# Nanobody design against a DUF4440 protein

The target is a DUF4440 domain-containing protein from Bacteroidota.

Target sequence: MDNKLTENSILEQENKLHSAIKNGNITALDQLLHDDLLFILPSGETITKEMDLNTYRNGALKVDELLPDIEKLNIIDDMAVITLSIKLSGKFNDVPFEASYRYIRVWKKFGDGIKVIGGSGIAIR

Starting nanobody: EVQLLESGGGEVQPGGSLRLSCAASGFAIDDFDMSWYRQAPGKQREWVSTITFSGRTFYAESVKGRFTISRDNAKNTLYLQMSSLRAEDTAVYYCARSDVYLGGSSARGSADVWGQGTLVTVKP

Computed backbone of the complex, before any changes:
């Protein structure tokens, strides 16, 4: 079990997550996000998986460009802790936006896949 | 301490022009996306224009070609140049600072700082 989680497996999961976000792929997001995840946004708000998914179900977010930059990745047994920055552009409720944020995300291996279990983000210039 | 203060509203004839200003304090306006919104009496607030932190500009279809958003970073001031004004442009105009955040996967955003508004009246 300890040798099945690799840097490459986490980078693949990050790519899948970013693609799912860009395409609004709710089925993929549902598979990548653990049901009990908690995430603290730069605003200080805590969100759940269901709150996260509803943004896509409601059609509020449309992503034009998502440019990740991986900083550091640590594998810790069946978990991984990753930091990255993301440049994002698109529309939120039909209002154009650009944003830059730095995130920490925790992935964990389960029998049915590698899933996000938590994280947080801050705004960067 | 973070504040936005609009000015420049007033009465104008159809076809006229006005320039709205929005003075920001407590933050640098080129660190955020900045927007104008408007609200006519009894109507929902509607988006008018955005200038992103990198300087790209966007306009609602109803104002495209007539309004120009700009900023002066040295004065920390956002502008909306309005021309060819019509009766339907009558509204209280608000400037706003906006952020969009990614969580586990989703962005959650809204205008998080608003001005008090400035009234624009286009006479019949």
């Amino acid at each position: 079990m300890d040798n099945k989680l690799t840097e490459n497996s986490i980078l693949e999961q990050e790519n899948k997550l970013h693609s799912a976000i860009k395409n609004g792929n709710i089925t993929a997001l549902d598979q990548l996000l653990h049901d009990d995840l908690l995430f603290i946004l730069p605003s200080g708000e805590t969100i759940t998986k269901e709150m996260d998914l509803n943004t896509y179900r409601n059609g509020a977010l449309k992503v034009d460009e998502l440019l990740p930059d991986i900083e550091k990745l640590n594998i810790i047994d069946d978990m991984a802790v990753i930091t990255l920055s993301i440049k994002l552009s698109g529309k939120f409720n039909d209002v154009p936006f650009e944003a830059s944020y730095r995130y920490i995300r925790v992935w964990k291996k389960f029998g049915d896949g590698i899933k996000v279990i938590g994280g947080s983000g801050i705004a960067i210039r | 301490e973070v504040q936005l203060l609009e000015s420049g509203g007033g009465e104008v004839q159809p076809g006229g022009s006005l320039r709205l200003s929005c003075a920001a304090s407590g933050f640098a306006i080129d660190d955020f996306d900045m927007s104008w919104y408007r609200q006519a009496p009894g109507k929902q607030r509607e988006w008018v224009s955005t200038i992103t932190f990198s300087g790209r500009t966007f306009y609602a279809e109803s104002v495209k070609g007539r309004f120009t958003i700009s900023r002066d970073n040295a004065k920390n001031t956002l502008y909306l140049q309005m021309s060819s004004l019509r009766a339907e442009d009558t509204a209280v105009y608000y400037c706003a600072r906006s952020d969009v955040y990614l969580g586990g996967s989703s962005a959650r955003g809204s205008a998080d700082v608003w001005g008090q508004g400035t009234l624009v009246t286009v006479k019949p």

The site combines helices (I21, M51, D52, T55, Y56), hydrophobic strand residues (F39, L41, I47), a stretch from F92 to R105, and loop residue R125. Numbering is sequential along each chain, without an antibody scheme.

All structures and binding effects here come from computational prediction, not laboratory measurement. Each mutant is built on and compared with the reference, the best design so far.

## CDR1, CDR2 and CDR3 contacts

Problem: In CDR1, D31 forms a salt bridge with target R125, and D33 hydrogen-bonds to the target's E98 backbone. Does D31E+D33N compromise predicted binding?

Solution: No, the prediction improves, and this mutant becomes the reference. E31 rests against R125 without the salt bridge, while N33 keeps its bond and adds contact with target F97. A neutral amide may suit the neighbourhood of acidic E98 better.

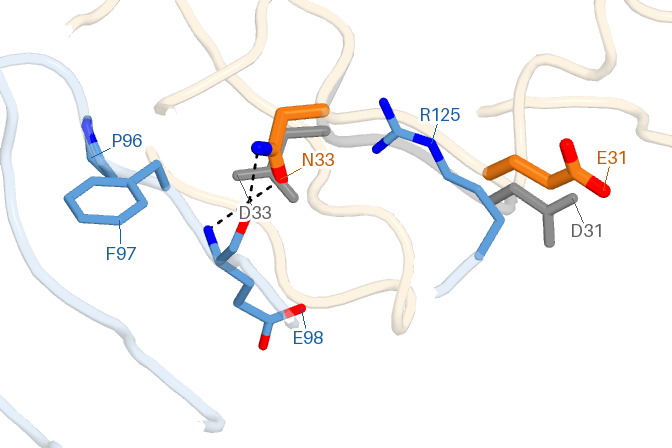
D31E+D33N near target F97, E98 and R125, with old side chains gray, new ones orange and target residues blue. The close-ups each come from a single predicted structure, whose polar contacts are dashed; the text follows the consensus of the predictions, so the two can differ.

Problem: Binder S54 hydrogen-bonds to target E98, S106 to D52 and A107 to T55, while R108 pairs with target E45. After S54Y+S106K+A107N+R108F, does predicted binding go down?

Solution: Yes, it goes down. F108 reaches target T55 and F92, but Y54 merely leans on E98, and K106 and N107 find no lasting partner. The lost polar bonds probably outweigh the new packing.

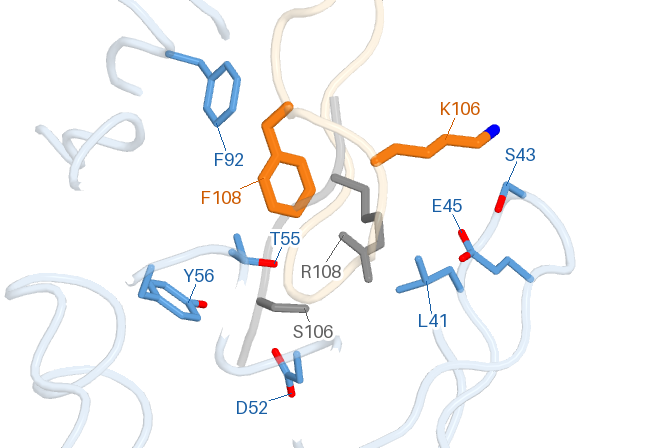
S106K+R108F with target E45, D52, T55 and F92.

Problem: In CDR2, T50 grazes target V95 and P96, and F58 lies against P96. Is predicted binding up, down or flat after T50P+F58Y?

Solution: Down. P50 meets both target residues and Y58 retains P96, but CDR3 loses a backbone bond to target Y101 and a contact with F92. Proline may distort the strand supporting CDR2.

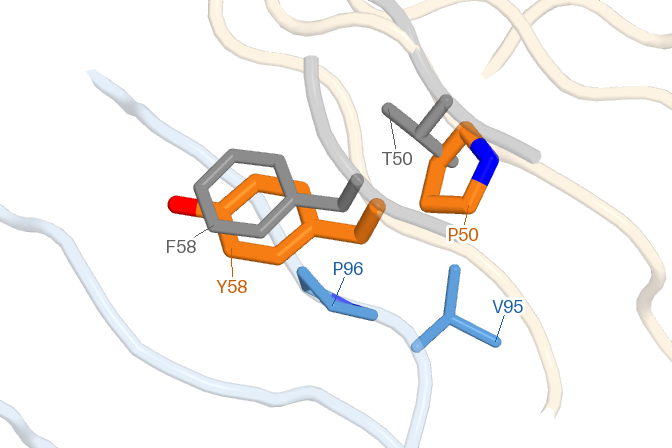
T50P+F58Y beside target V95 and P96.

Problem: Binder S54 bonds to target E98, and S105 to D52 and Y56; G103 and G109 only brush the target. Say we introduce S54H+G103F+S105M+G109M: gain, loss or no real change?

Solution: A predicted loss. F103 and M105 both reach target F39, and M109 meets F92. Yet the bonds from position 105 to D52 and the backbone bond from 54 to E98 disappear, perhaps costing more than the packing returns.

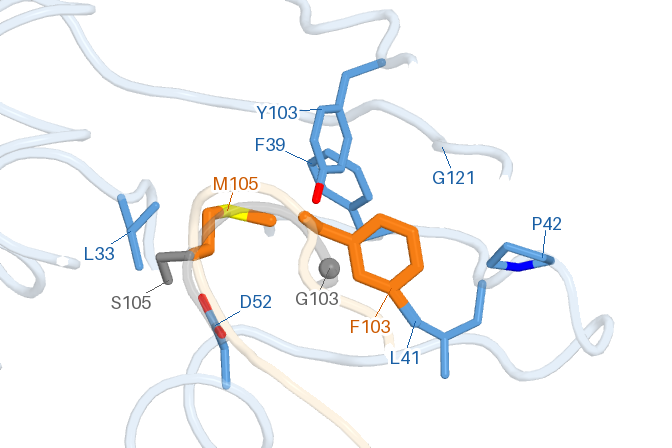
G103F+S105M among target L33, F39, L41 and D52.

Problem: Binder F32 lies against target R125, with which binder D99 forms a salt bridge. How should F32R+D99E rank in predicted binding?

Solution: Level with the reference, which is kept. Neither new residue holds a contact, and binder E31 also leaves R125, suggesting that this arginine contributes little.

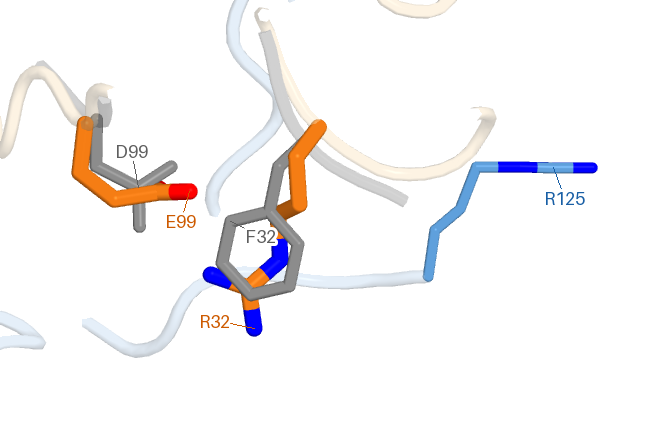
F32R+D99E near target R125.

Problem: In CDR2, T52 touches target F97 and hydrogen-bonds to E98, while R56 forms a salt bridge with E98. Does T52Y+R56H compromise predicted binding?

Solution: Yes, severely. The mutant cannot be placed reliably on the target, so its contacts are unknown. Removing two partners of E98 while adding a bulky ring is a plausible cause.

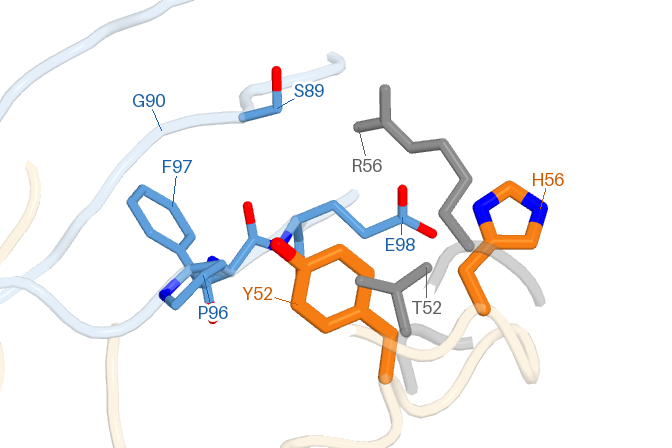
T52Y+R56H with target P96, F97 and E98.

Problem: Binder F32 contacts target R125, and T50 skims target V95 and P96. Does predicted binding fall after F32W+T50N?

Solution: Yes, it falls. W32 keeps R125, N50 bonds to the P96 backbone, and further hydrogen bonds appear elsewhere. The contacts do not explain the decline.

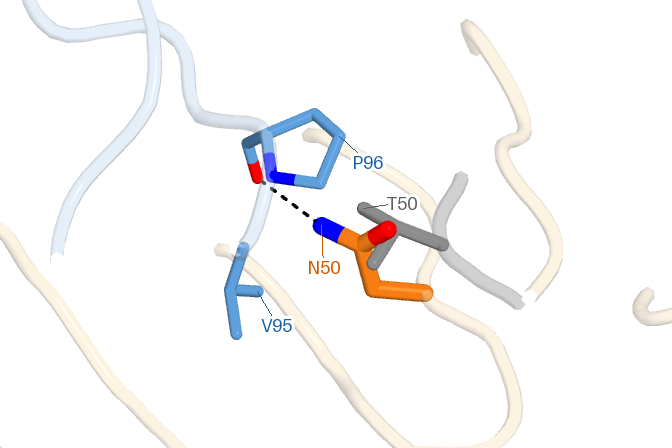
T50N beside target V95 and P96.

## CDR3 and the target's sheet and helices

Problem: Binder N33 touches target F97 and bonds to the E98 backbone; binder Y101 covers target P42 and S43. Up, down or flat: predicted binding after N33D+Y101G?

Solution: Down. Both positions keep their hydrogen bonds to the target backbone but lose their packing. Restoring a negative charge near E98 may hurt, as may glycine's flexibility.

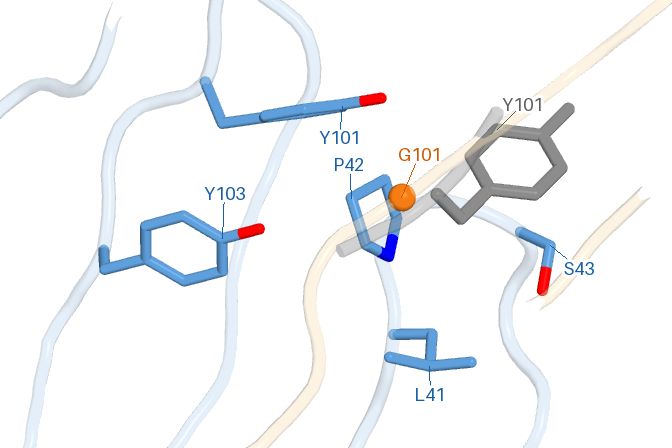
Binder Y101G with target L41, P42 and S43.

Problem: Binder F53 rests on target E98 and A99, while S35, G103 and G109 make only glancing contacts. Suppose we make S35G+F53Y+G103Y+G109N: gain, loss or no real change?

Solution: No real change is predicted, and the reference stays. Y53 bonds to target A99 and S100, binder Y103 reaches target F39 and L41, and N109 meets F92. G35 has no stable contact, and packing lost at target R125 and S43 may offset the additions.

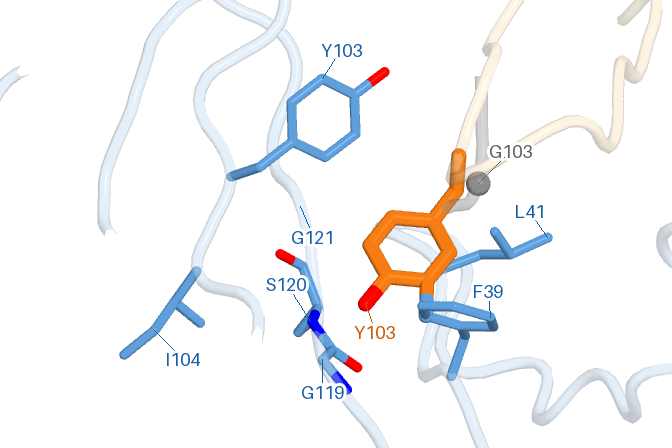
Binder G103Y near target F39, L41 and G121.

Problem: Binder Y101 lies on target P42 and S43, and the S105 side chain hydrogen-bonds to target D52. Where does Y101S+S105A rank in predicted binding?

Solution: Level with the reference, so it is not adopted. S101 bonds to the S43 backbone, and A105 fits against target L29, D52 and Y56. Neither the ring at 101 nor the hydroxyl at 105 appears essential.

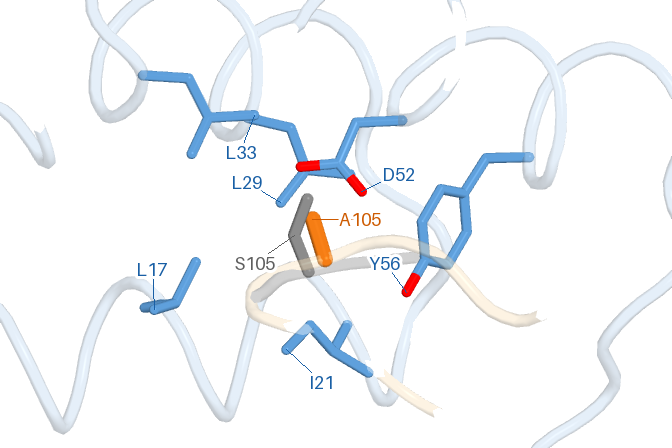
S105A among target I21, L29, D52 and Y56.

Problem: Binder F53 contacts target E98 and A99, G104 lightly touches D52, S105 bonds to D52 and Y56, and R108 pairs with E45. Does F53Y+G104T+S105A+R108W compromise predicted binding?

Solution: No, it improves the prediction and becomes the reference. W108 spreads across target L41, I47, M51, D52 and T55, and T104 reaches target L33, L37 and V116. A105 keeps a backbone bond to D52, and Y53 bonds to the target's A99 and S100 backbone. Broader hydrophobic burial probably repays the lost salt bridge, though no change is tested alone.

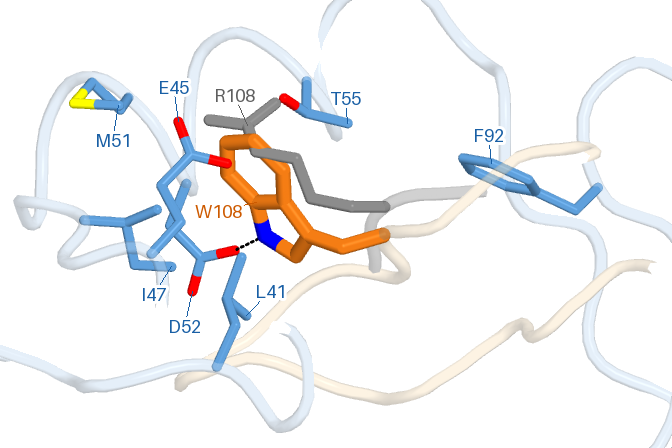
R108W with target L41, E45, I47, M51 and T55.

Problem: Binder G103 skirts target F39, L41, I47 and D52, beside the patch that W108 covers. After G103I+W108M, does predicted binding drop?

Solution: Yes, it drops. I103 settles against those residues, but M108 retains only I47. A slender methionine probably cannot replace tryptophan's broad ring.

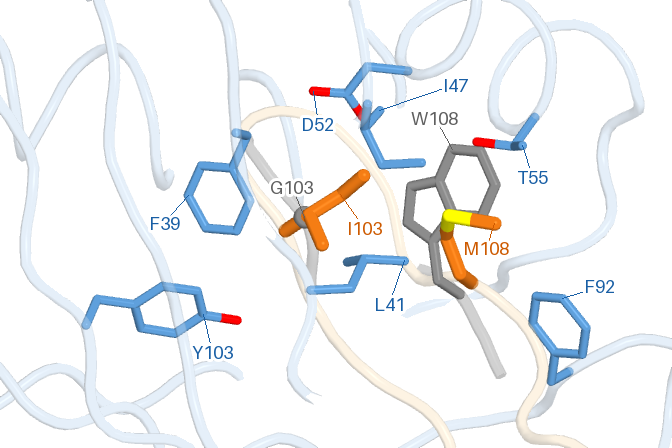
G103I+W108M among target F39, L41, I47 and D52.

## Along the target's F92 to Y103 stretch

Problem: Binder Y53 bonds to the backbone of target A99 and S100, and G109 scarcely reaches target F92. Is predicted binding up, down or flat after Y53I+G109L?

Solution: Up, by a large margin, making this the reference. I53 gives up those bonds and only grazes E98, while L109 nestles against target F92, V95 and F97. Covering this hydrophobic cluster is the likeliest reason, although the two changes are not separated.

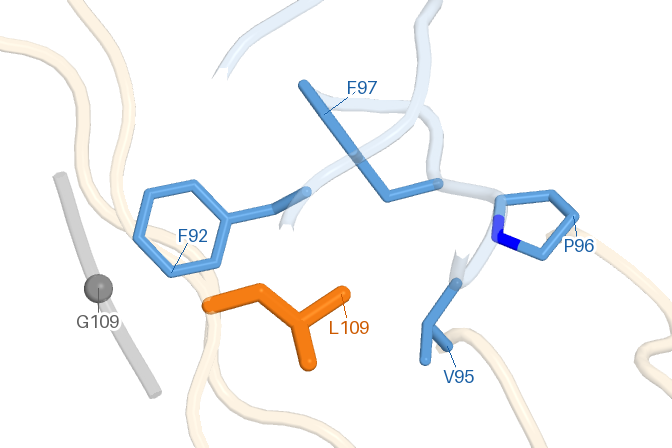
G109L beside target F92, V95 and F97.

Problem: Binder T52 hydrogen-bonds to target E98, which I53 brushes. L102 contacts target L88, A99 and Y101, and the G103 backbone bonds to target Y103. Say we introduce T52R+I53K+L102M+G103Y: gain, loss or no real change?

Solution: A large predicted loss. R52 and K53 form backbone-mediated bonds and M102 keeps leucine's packing partners, but threonine's bond to E98 is gone. Binder Y103 meets target L41, I47, D52 and T55 while W108 loses I47 and M51, suggesting that the rings compete for space.

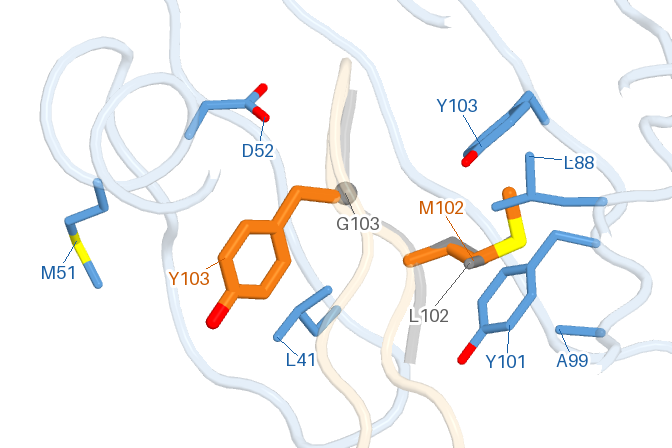
Binder L102M+G103Y with target L41, D52, L88 and Y101.

Problem: Binder I53 hardly touches target E98, and L102 sits against target L88, A99 and Y101. How should I53F+L102S rank in predicted binding?

Solution: Level with the reference, which is retained. F53 regains E98 and A99, and S102 hydrogen-bonds to target Y103, possibly balancing the lost leucine packing.

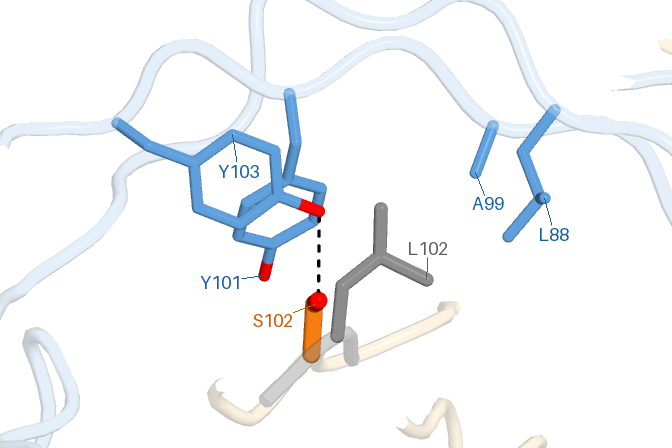
L102S near target L88, A99, Y101 and Y103.

## The whole interface

The best design is the Y53I+G109L mutant, which carries D31E+D33N+F53I+G104T+S105A+R108W+G109L relative to the start. It is predicted to bind far better than the starting nanobody, with a confidently modelled interface.

Final sequence: EVQLLESGGGEVQPGGSLRLSCAASGFAIDEFNMSWYRQAPGKQREWVSTITISGRTFYAESVKGRFTISRDNAKNTLYLQMSSLRAEDTAVYYCARSDVYLGTASAWLSADVWGQGTLVTVKP

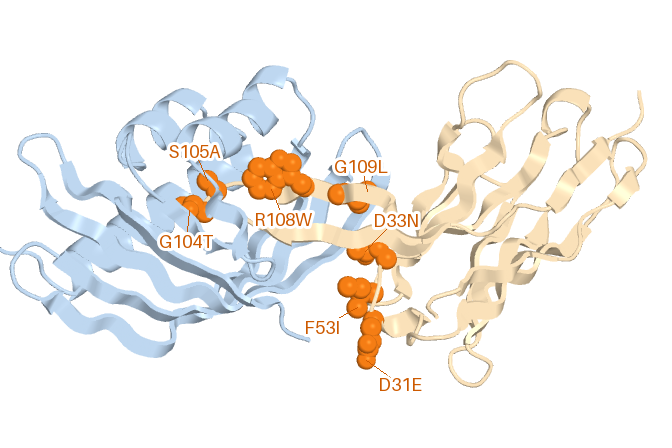
The final complex, with the target pale blue, the binder pale orange and side chains that differ from the start as orange spheres.

## What this target wants

The predictions favor hydrophobic coverage by CDR3: a broad aromatic at 108 against target I47, M51, T55 and F92, and leucine at 109 against target F92, V95 and F97. They also favor compact residues at binder 104 to 107, with hydrogen bonds to target D52, T55 and Y56. Around target E98, the preferred partners are neutral N33 and the small hydroxyl residues T52 and S54, while binder W47 and F58 cover neighbouring P96.

Binder positions 53, 101 and 102 appear more tolerant, and contact with target R125 seems dispensable. The predictions discourage bulky residues at 52 or 54, proline or asparagine at 50, and methionine in place of W108. No mutant that enlarges binder G103 improves on its reference, despite added contacts. Because every mutant combines changes, these preferences for individual positions remain inferences.